# Side chains at a minibinder's interface with a rotifer sulfotransferase domain

A phenylalanine on one of the target's helices offered a broad aromatic face to the binder's sheet. The target was a sulfotransferase domain-containing protein from Didymodactylos carnosus, and the starting design was a 71-residue minibinder. All structures and binding outcomes here were predictions, with no measured affinities behind them.

Target: MKVARLHMKHIEQLMSTVKNDLNLKVVFLVRDPRGIYSSRKAMDWCVNTPCIDVQNLCNEMRVDLKVFRRLKQSNPNQFNLIKYEDLSSNPERETRILFKQLQIPYTKTVQRFLETHTSEKIHSNDVDNPYSTKRNSRVTAFQWRNRLNITEINQIQNLCEDVLFELNYDNSTTLLNNRIKL

Starting binder: MIFEVETKRGSNETLAKQLLEELPDGTRTLFLIIVDGRTNRIKAIIVAEPKSDEDIRALAREIGRMLDEAS

A model of the two together, with the target as the first chain:
């Protein structure tokens, strides 16, 4: 059984083995670890396995961001990172910005493909339409706020504090923690 | 053209989708979009400018190897 868990180290290896004249560019898609955890909780294959471990999640993201920073610094026109929340909130605007930054040709075919694959949930065009992928993506991006309790949110914010800060995610609870420390 | 790397696991269909676009100036842009087969969520987008069909095949082999290592 193969379920690919792509990490930036795999991208780094790929870059080292392909011909330079292919002009490879890579977009790394990230998400708020609180959203990732909330999604993992809903998956039976994850819940009773190491997949649900918050420390492992935060460590994986931390390592990926370290590799990404190195690749971006050495190859600034070849690497970009986009947040799932930004893409899901305004996919047309965000894809245009991204294509311009990487000098990637803008086509409606690729834009439509990205828009249809920004959802966290397994989607069919089910009978609950208008549950289109676009609508579900925007709702899904922030559902963790309603689905996680404060204990879970605090755990993730404590263990992933550096990740949340580097990616500029909402740090309102982190601000409260800083006031407590003062 | 869409190129797909399929998994043999029950619910997964593809780990990568390939889109090849040719621009009016004749340049070719290959998009390799890696998705989670269970959620159809994009994990990464790899973009290349192949000069030949062999470039496309060679890159597809390297992506397949990468996905095998990531499993």
């Amino acid at each position: 059984m193969k379920v690919a868990r792509l990490h930036m180290k795999h991208i780094e290896q790929l870059m080292s083995t392909v011909k330079n004249d292919l002009n490879l560019k890579v977009v790394f898609l990230v998400r708020d670890p609180r959203g990732i955890y909330s999604s993992r909780k809903a998956m039976d294959w994850c819940v009773n396995t190491p997949c649900i471990d918050v420390q492992n999640l935060c460590n994986e993201m931390r390592v990926d961001l370290k590799v990404f920073r190195r690749l971006k610094q050495s190859n600034p026109n070849q690497f970009n990172l986009i947040k799932y929340e930004d893409l899901s909130s305004n996919p047309e605007r965000e894809t245009r910005i991204l294509f311009k930054q990487l000098q990637i040709p803008y086509t409606k075919t690729v834009q439509r493909f990205l828009e249809t694959h920004t959802s966290e949930k397994i989607h069919s065009n089910d009978v609950d339409n208008p549950y289109s992928t676009k609508r579900n993506s925007r709702v899904t991006a922030f559902q963790w706020r309603n689905r996680l309790n404060i204990t879970e949110i605090n755990q993730i914010q404590n263990l992933c504090e550096d990740v949340l800060f580097e990616l500029n995610y909402d740090n309102s609870t982190t601000l409260l923690n800083n006031r407590i420390k003062l | 053209m869409i190129f797909e790397v399929e998994t043999k696991r029950g619910s997964n269909e593809t780990l990568a989708k390939q889109l090849l676009e040719e621009l009016p100036d004749g340049t070719r842009t290959l998009f390799l979009i890696i998705v989670d087969g269970r959620t159809n969520r994009i994990k990464a987008i790899i973009v290349a400018e192949p000069k030949s069909d062999e470039d496309i095949r060679a890159l597809a082999r390297e992506i397949g190897r990468m996905l095998d290592e990531a499993s």

The binder's fourth strand paired with the target strand running from Lys25 to Leu29. Each design was built on and compared with the best so far, the template.

## The paired strand and its surroundings

The p.Asn40Leu/p.Ile45Tyr design was predicted to fall far short of the template. Binder Tyr45 kept isoleucine's backbone hydrogen bond to target Val27 and its packing against Val27 and Leu114, but the pose shifted, perhaps to accommodate the ring. In the binder's loop, position 40 lost its faint contact with target Ser119.

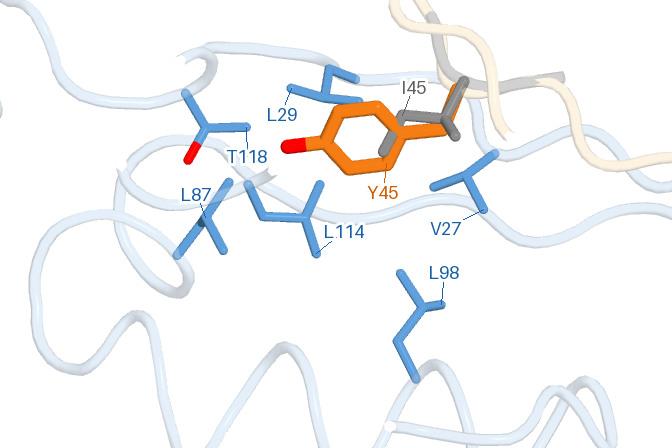
The p.Ile45Tyr edit near target Val27 and Leu114, with the old side chain gray, the new one orange and target residues blue. Here and below, any dashes link polar atoms that lie close in one sampled model; the text goes by what most predictions agree on, which may be fewer bonds.

With p.Arg38Phe/p.Ile46Leu, modeled binding became neither tighter nor weaker. The binder's loop residue 38 still lay against target Trp45 and now reached Val3, while Leu46 settled onto target Val26, which isoleucine had only grazed. Despite these added contacts, the template stayed.

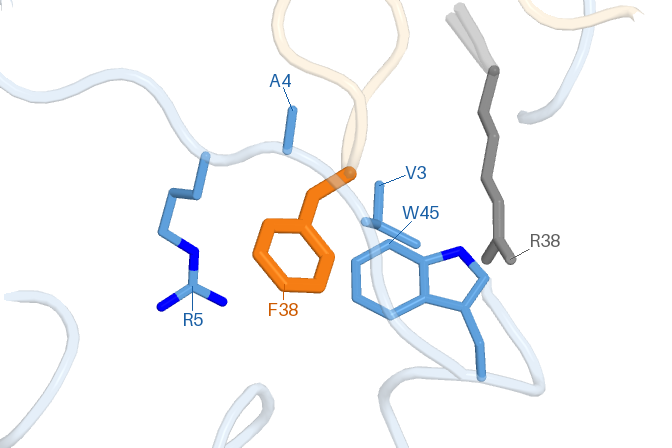
The p.Arg38Phe edit near target Val3 and Trp45, with the old binder overlaid on the new pose.

Introducing p.Ile34Lys/p.Ala70Ile severely destabilized the predicted complex, leaving no reliable pose. Binder Ile34 had rested on target Leu6, while Ala70, at the helix's end, had touched target His10 and made a backbone hydrogen bond with Arg5. Either charge against leucine or bulk replacing alanine could have been responsible.

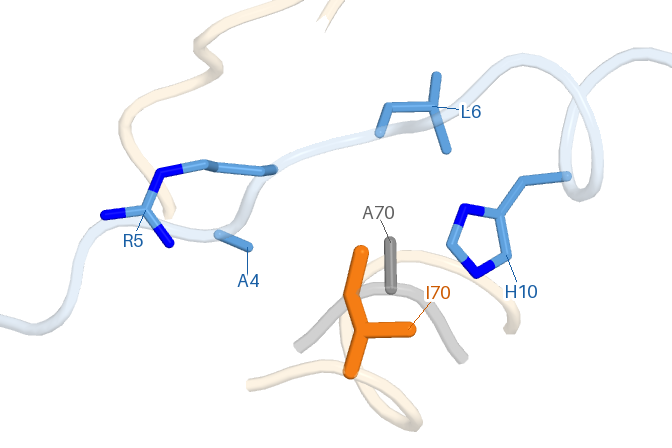
The p.Ala70Ile edit near target Arg5, Leu6 and His10.

The predicted outcome of p.Asn40Leu/p.Arg41Tyr was a large loss of binding. Tyrosine removed the binder's positive charge beside target Arg31, but only brushed Arg31 and Ile36. The pose moved, and binder Asp55 lost its salt bridge to target Lys19. Since p.Asn40Leu had also appeared in the first design, it was a possible culprit in both.

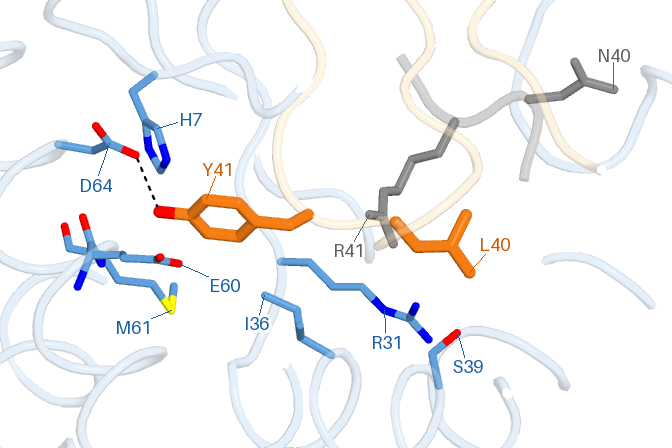
The p.Asn40Leu/p.Arg41Tyr edits near target Arg31 and Ile36, with the old binder overlaid on the new pose.

When p.Ile33Glu/p.Asp68Ser was modeled, the complex was strongly destabilized. On the binder's third strand, Ile33 had packed against target Phe113 and Leu114, whereas glutamate made only glancing contacts in a shifted pose. A carboxylate probably suited this greasy patch poorly. Binder position 68 had no lasting contact either way.

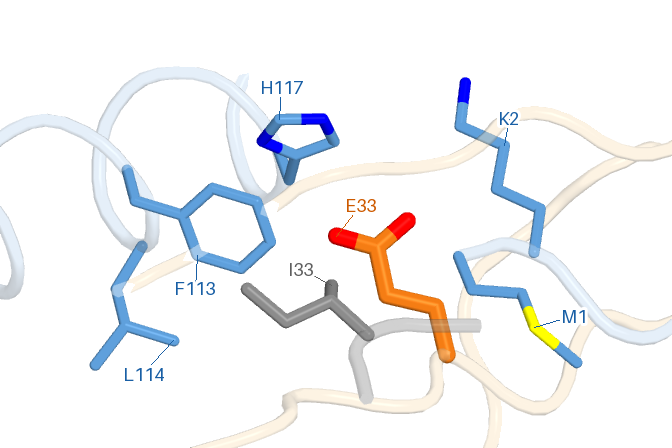
The p.Ile33Glu edit near target Phe113 and Leu114.

## The outer strands and the binder's helix

The p.Lys17Arg/p.Ala58Glu design outperformed the template in predicted binding and replaced it. On the binder's second strand, Arg17 kept lysine's contact with target Phe113, added packing against His117 and hydrogen-bonded to that histidine's backbone. On the helix, Glu58 formed a salt bridge with target Lys19, where alanine had made no steady contact. Either longer reach could have helped.

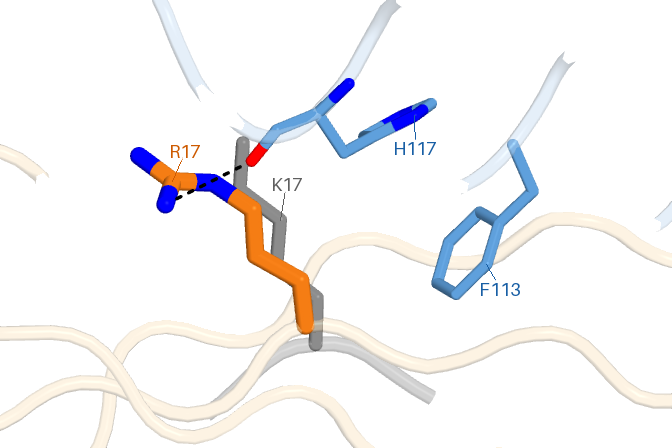
The p.Lys17Arg edit beside target Phe113 and His117.

Once p.Glu4Ile/p.Lys51Arg was introduced, the binder was predicted to be weaker. Its first-strand Ile4 packed on target His117, which glutamate had merely skimmed, and loop residue 51 traded a hydrogen bond to target Asp21's backbone for a salt bridge. Both looked favorable, but binder Phe31 lost target Phe113 and binder Lys43 lost target Leu6, possibly offsetting them.

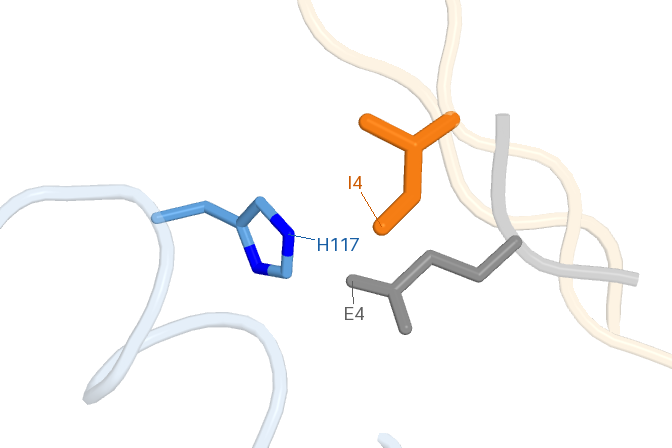
The p.Glu4Ile edit beside target His117, with the old binder overlaid on the new pose.

The p.Glu13Arg/p.Thr14Leu edits stabilized the computed complex, giving a new template. Binder Leu14, on the second strand, covered target Ala4 and Leu6, which threonine had not engaged. Binder residue 13 still only grazed Ala4, so the hydrophobic packing was the likelier contributor, though it was not tested alone. Binder Arg41 also gained a salt bridge to target Glu120.

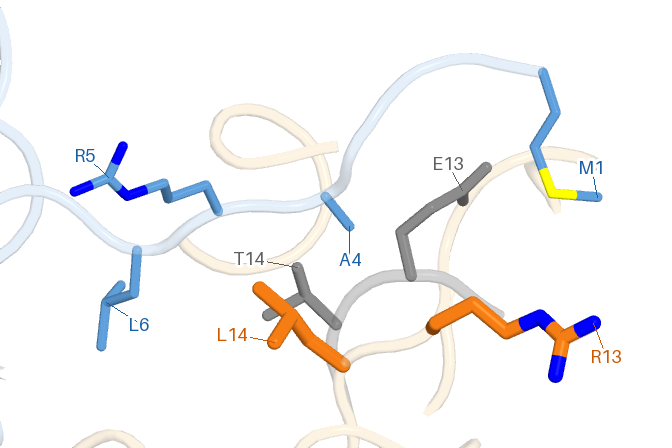
The p.Glu13Arg/p.Thr14Leu edits near target Ala4 and Leu6.

The outcome of p.Ile63Val/p.Glu69Ala was no real change in predicted binding, so the template stood. On the binder's helix, valine preserved isoleucine's contact with target Leu14, while Ala69 largely gave up glutamate's packing against target His10. Both positions apparently had side chain length to spare.

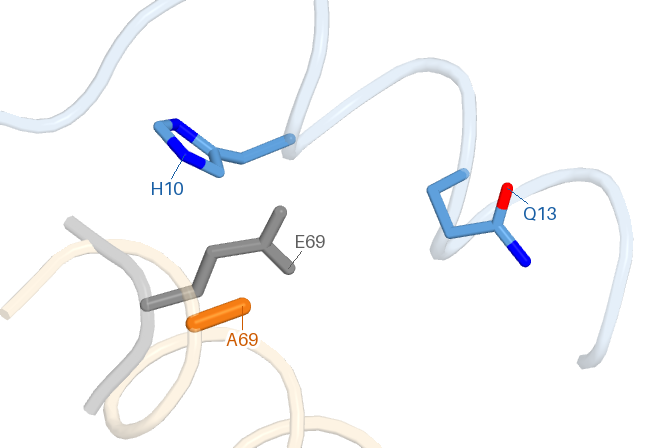
The p.Glu69Ala edit near target His10 and Gln13.

## Across the sheet and along the helix

When p.Ile2Leu/p.Val47Ile was modeled, the complex was essentially unaffected, and neither edit was kept. Binder Ile47 retained valine's backbone hydrogen bond to target Lys25 and its packing on Ile104, as suited a swap between beta-branched residues. Binder position 2 stayed clear of the target.

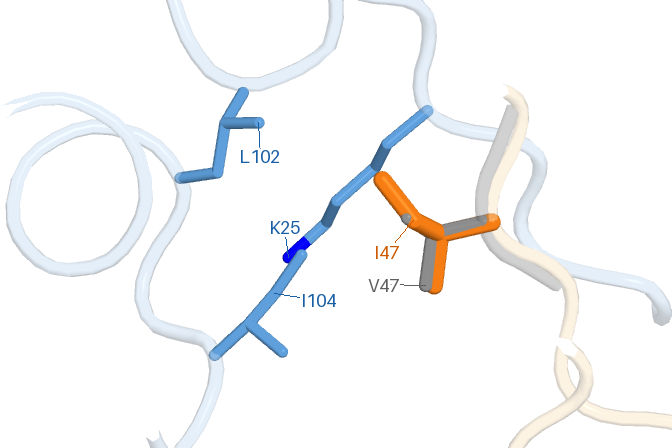
The p.Val47Ile edit near target Lys25 and Ile104.

The p.Ile34Glu/p.Ala44Val design underperformed the template in predicted binding. Binder Glu34 still lay on target Leu6 and added a hydrogen bond to its backbone, while Val44 brushed more target residues than alanine without packing firmly. Together with the earlier lysine, this suggested that position 34 disliked charge, although both designs carried a second edit.

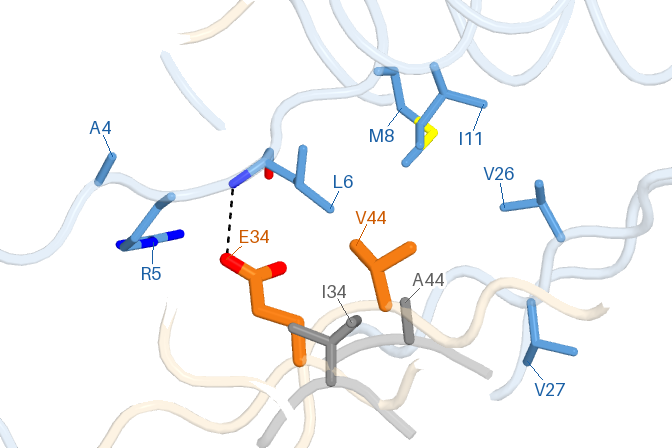
The p.Ile34Glu/p.Ala44Val edits near target Leu6, Met8 and Val27.

Once p.Val35Tyr/p.Met66Gln was introduced, expected binding was no tighter and no weaker, leaving the template in place. Binder Met66 had spanned target Leu6, His10 and Leu14, whereas the more polar glutamine lay against His10 and Gln13. Binder Tyr35 only skimmed target Phe113 and His117. New backbone hydrogen bonds from binder Arg13 to target Lys2 and Ala4 may have compensated.

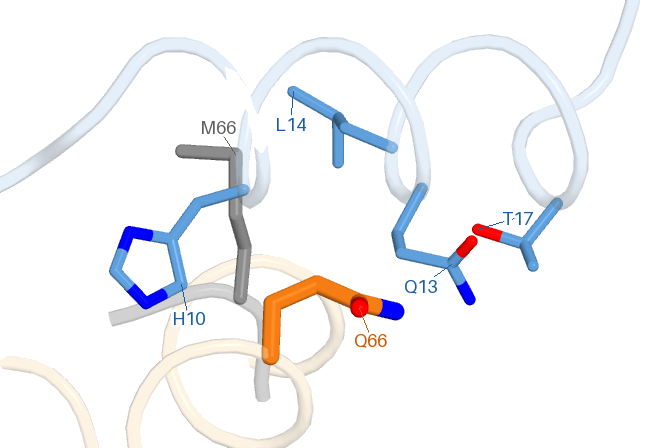
The p.Met66Gln edit near target His10, Gln13 and Leu14, with the old binder overlaid on the new pose.

Introducing p.Ile33Thr/p.Glu69Trp left the predicted complex about as stable, and the template was retained. Binder Thr33 held target Phe113 but lost Leu114, while Trp69 extended the helix's contact from target His10 to Lys9 and Gln13. Threonine, uncharged and branched, seemed easier to accommodate than glutamate had been, unless the tryptophan masked a cost.

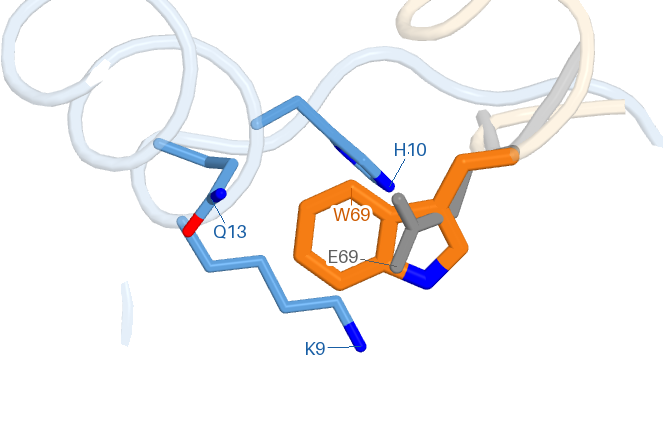
The p.Glu69Trp edit beside target Lys9, His10 and Gln13.

The computed outcome of p.Glu21Leu/p.Ile45Ala was a steep loss of binding. Leucine could not supply binder Glu21's hydrogen bond from the second strand to target Thr107. Binder Ala45 kept its backbone bond to target Val27 and packed against it, so the contacts showed no obvious penalty there, though a lone methyl may have underfilled the space.

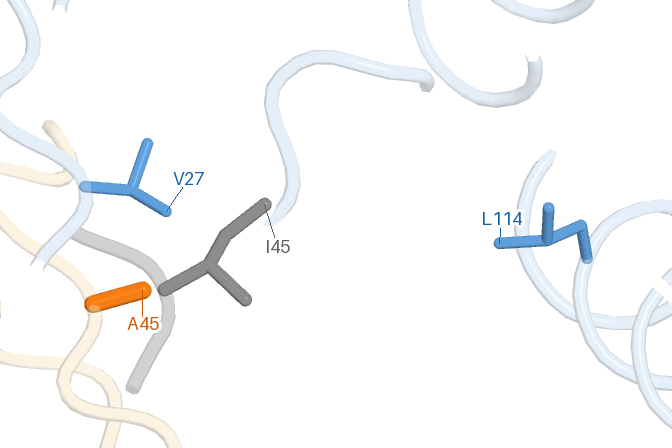
The p.Ile45Ala edit near target Val27 and Leu114.

When p.Ile45Thr/p.Glu49Asp was modeled, the complex was greatly destabilized, and no dependable pose emerged. Binder Glu49, just beyond the paired strand, had hydrogen-bonded to target Leu22 and Asn23, and aspartate offered less reach. Larger, smaller and more polar replacements of binder Ile45 had now all fared badly, suggesting a need for its hydrophobic shape, although none was tested alone.

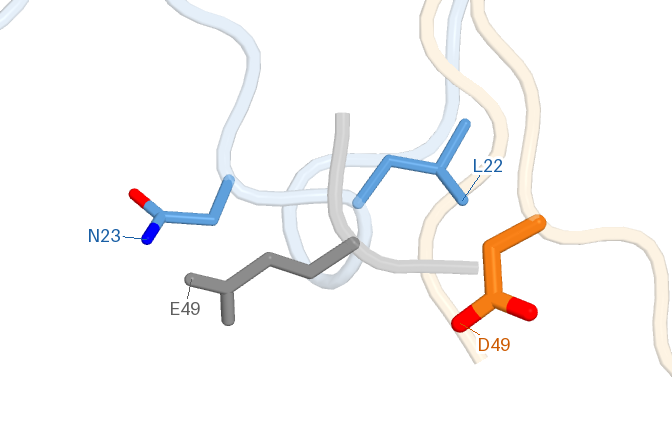
The p.Glu49Asp edit near target Leu22 and Asn23, with the variant overlaid on the earlier pose.

## The interface as a whole

The best design carried p.Glu13Arg/p.Thr14Leu/p.Lys17Arg/p.Ala58Glu. It had a confidently modeled interface and was predicted to bind better than the start.

Final binder: MIFEVETKRGSNRLLARQLLEELPDGTRTLFLIIVDGRTNRIKAIIVAEPKSDEDIRELAREIGRMLDEAS

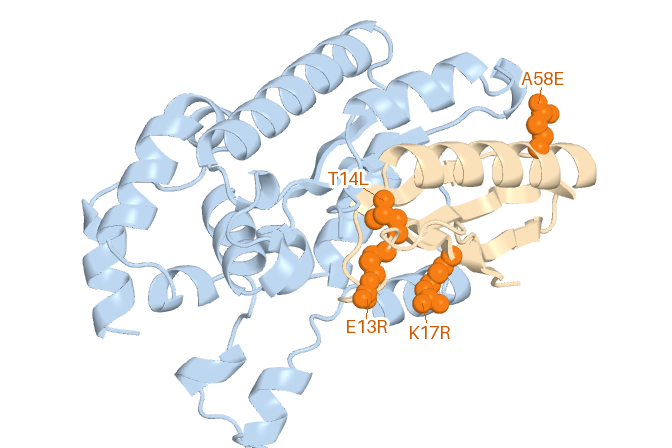
The final complex, with the target pale blue, the binder pale orange and changed side chains as orange spheres.

The predictions favored a binder strand paired through positions 43, 45 and 47 with target Leu29, Val27 and Lys25, keeping isoleucine at 45. Around it, they favored hydrophobic binder residues at 14 and 34 against target Leu6, and at 19, 31 and 33 against the patch formed by target Ile104, Val110 and Phe113. The preferred design also placed binder Arg17 against target Phe113 and His117, and binder Glu58 opposite target Lys19.

Binder helix positions 63, 66 and 69 tolerated change. The predictions argued against charge at binder positions 33 and 34 and against reshaping 45. More tentatively, because every edit had a partner, they favored leaving binder Glu21, Asn40, Arg41, Glu49 and Ala70 alone.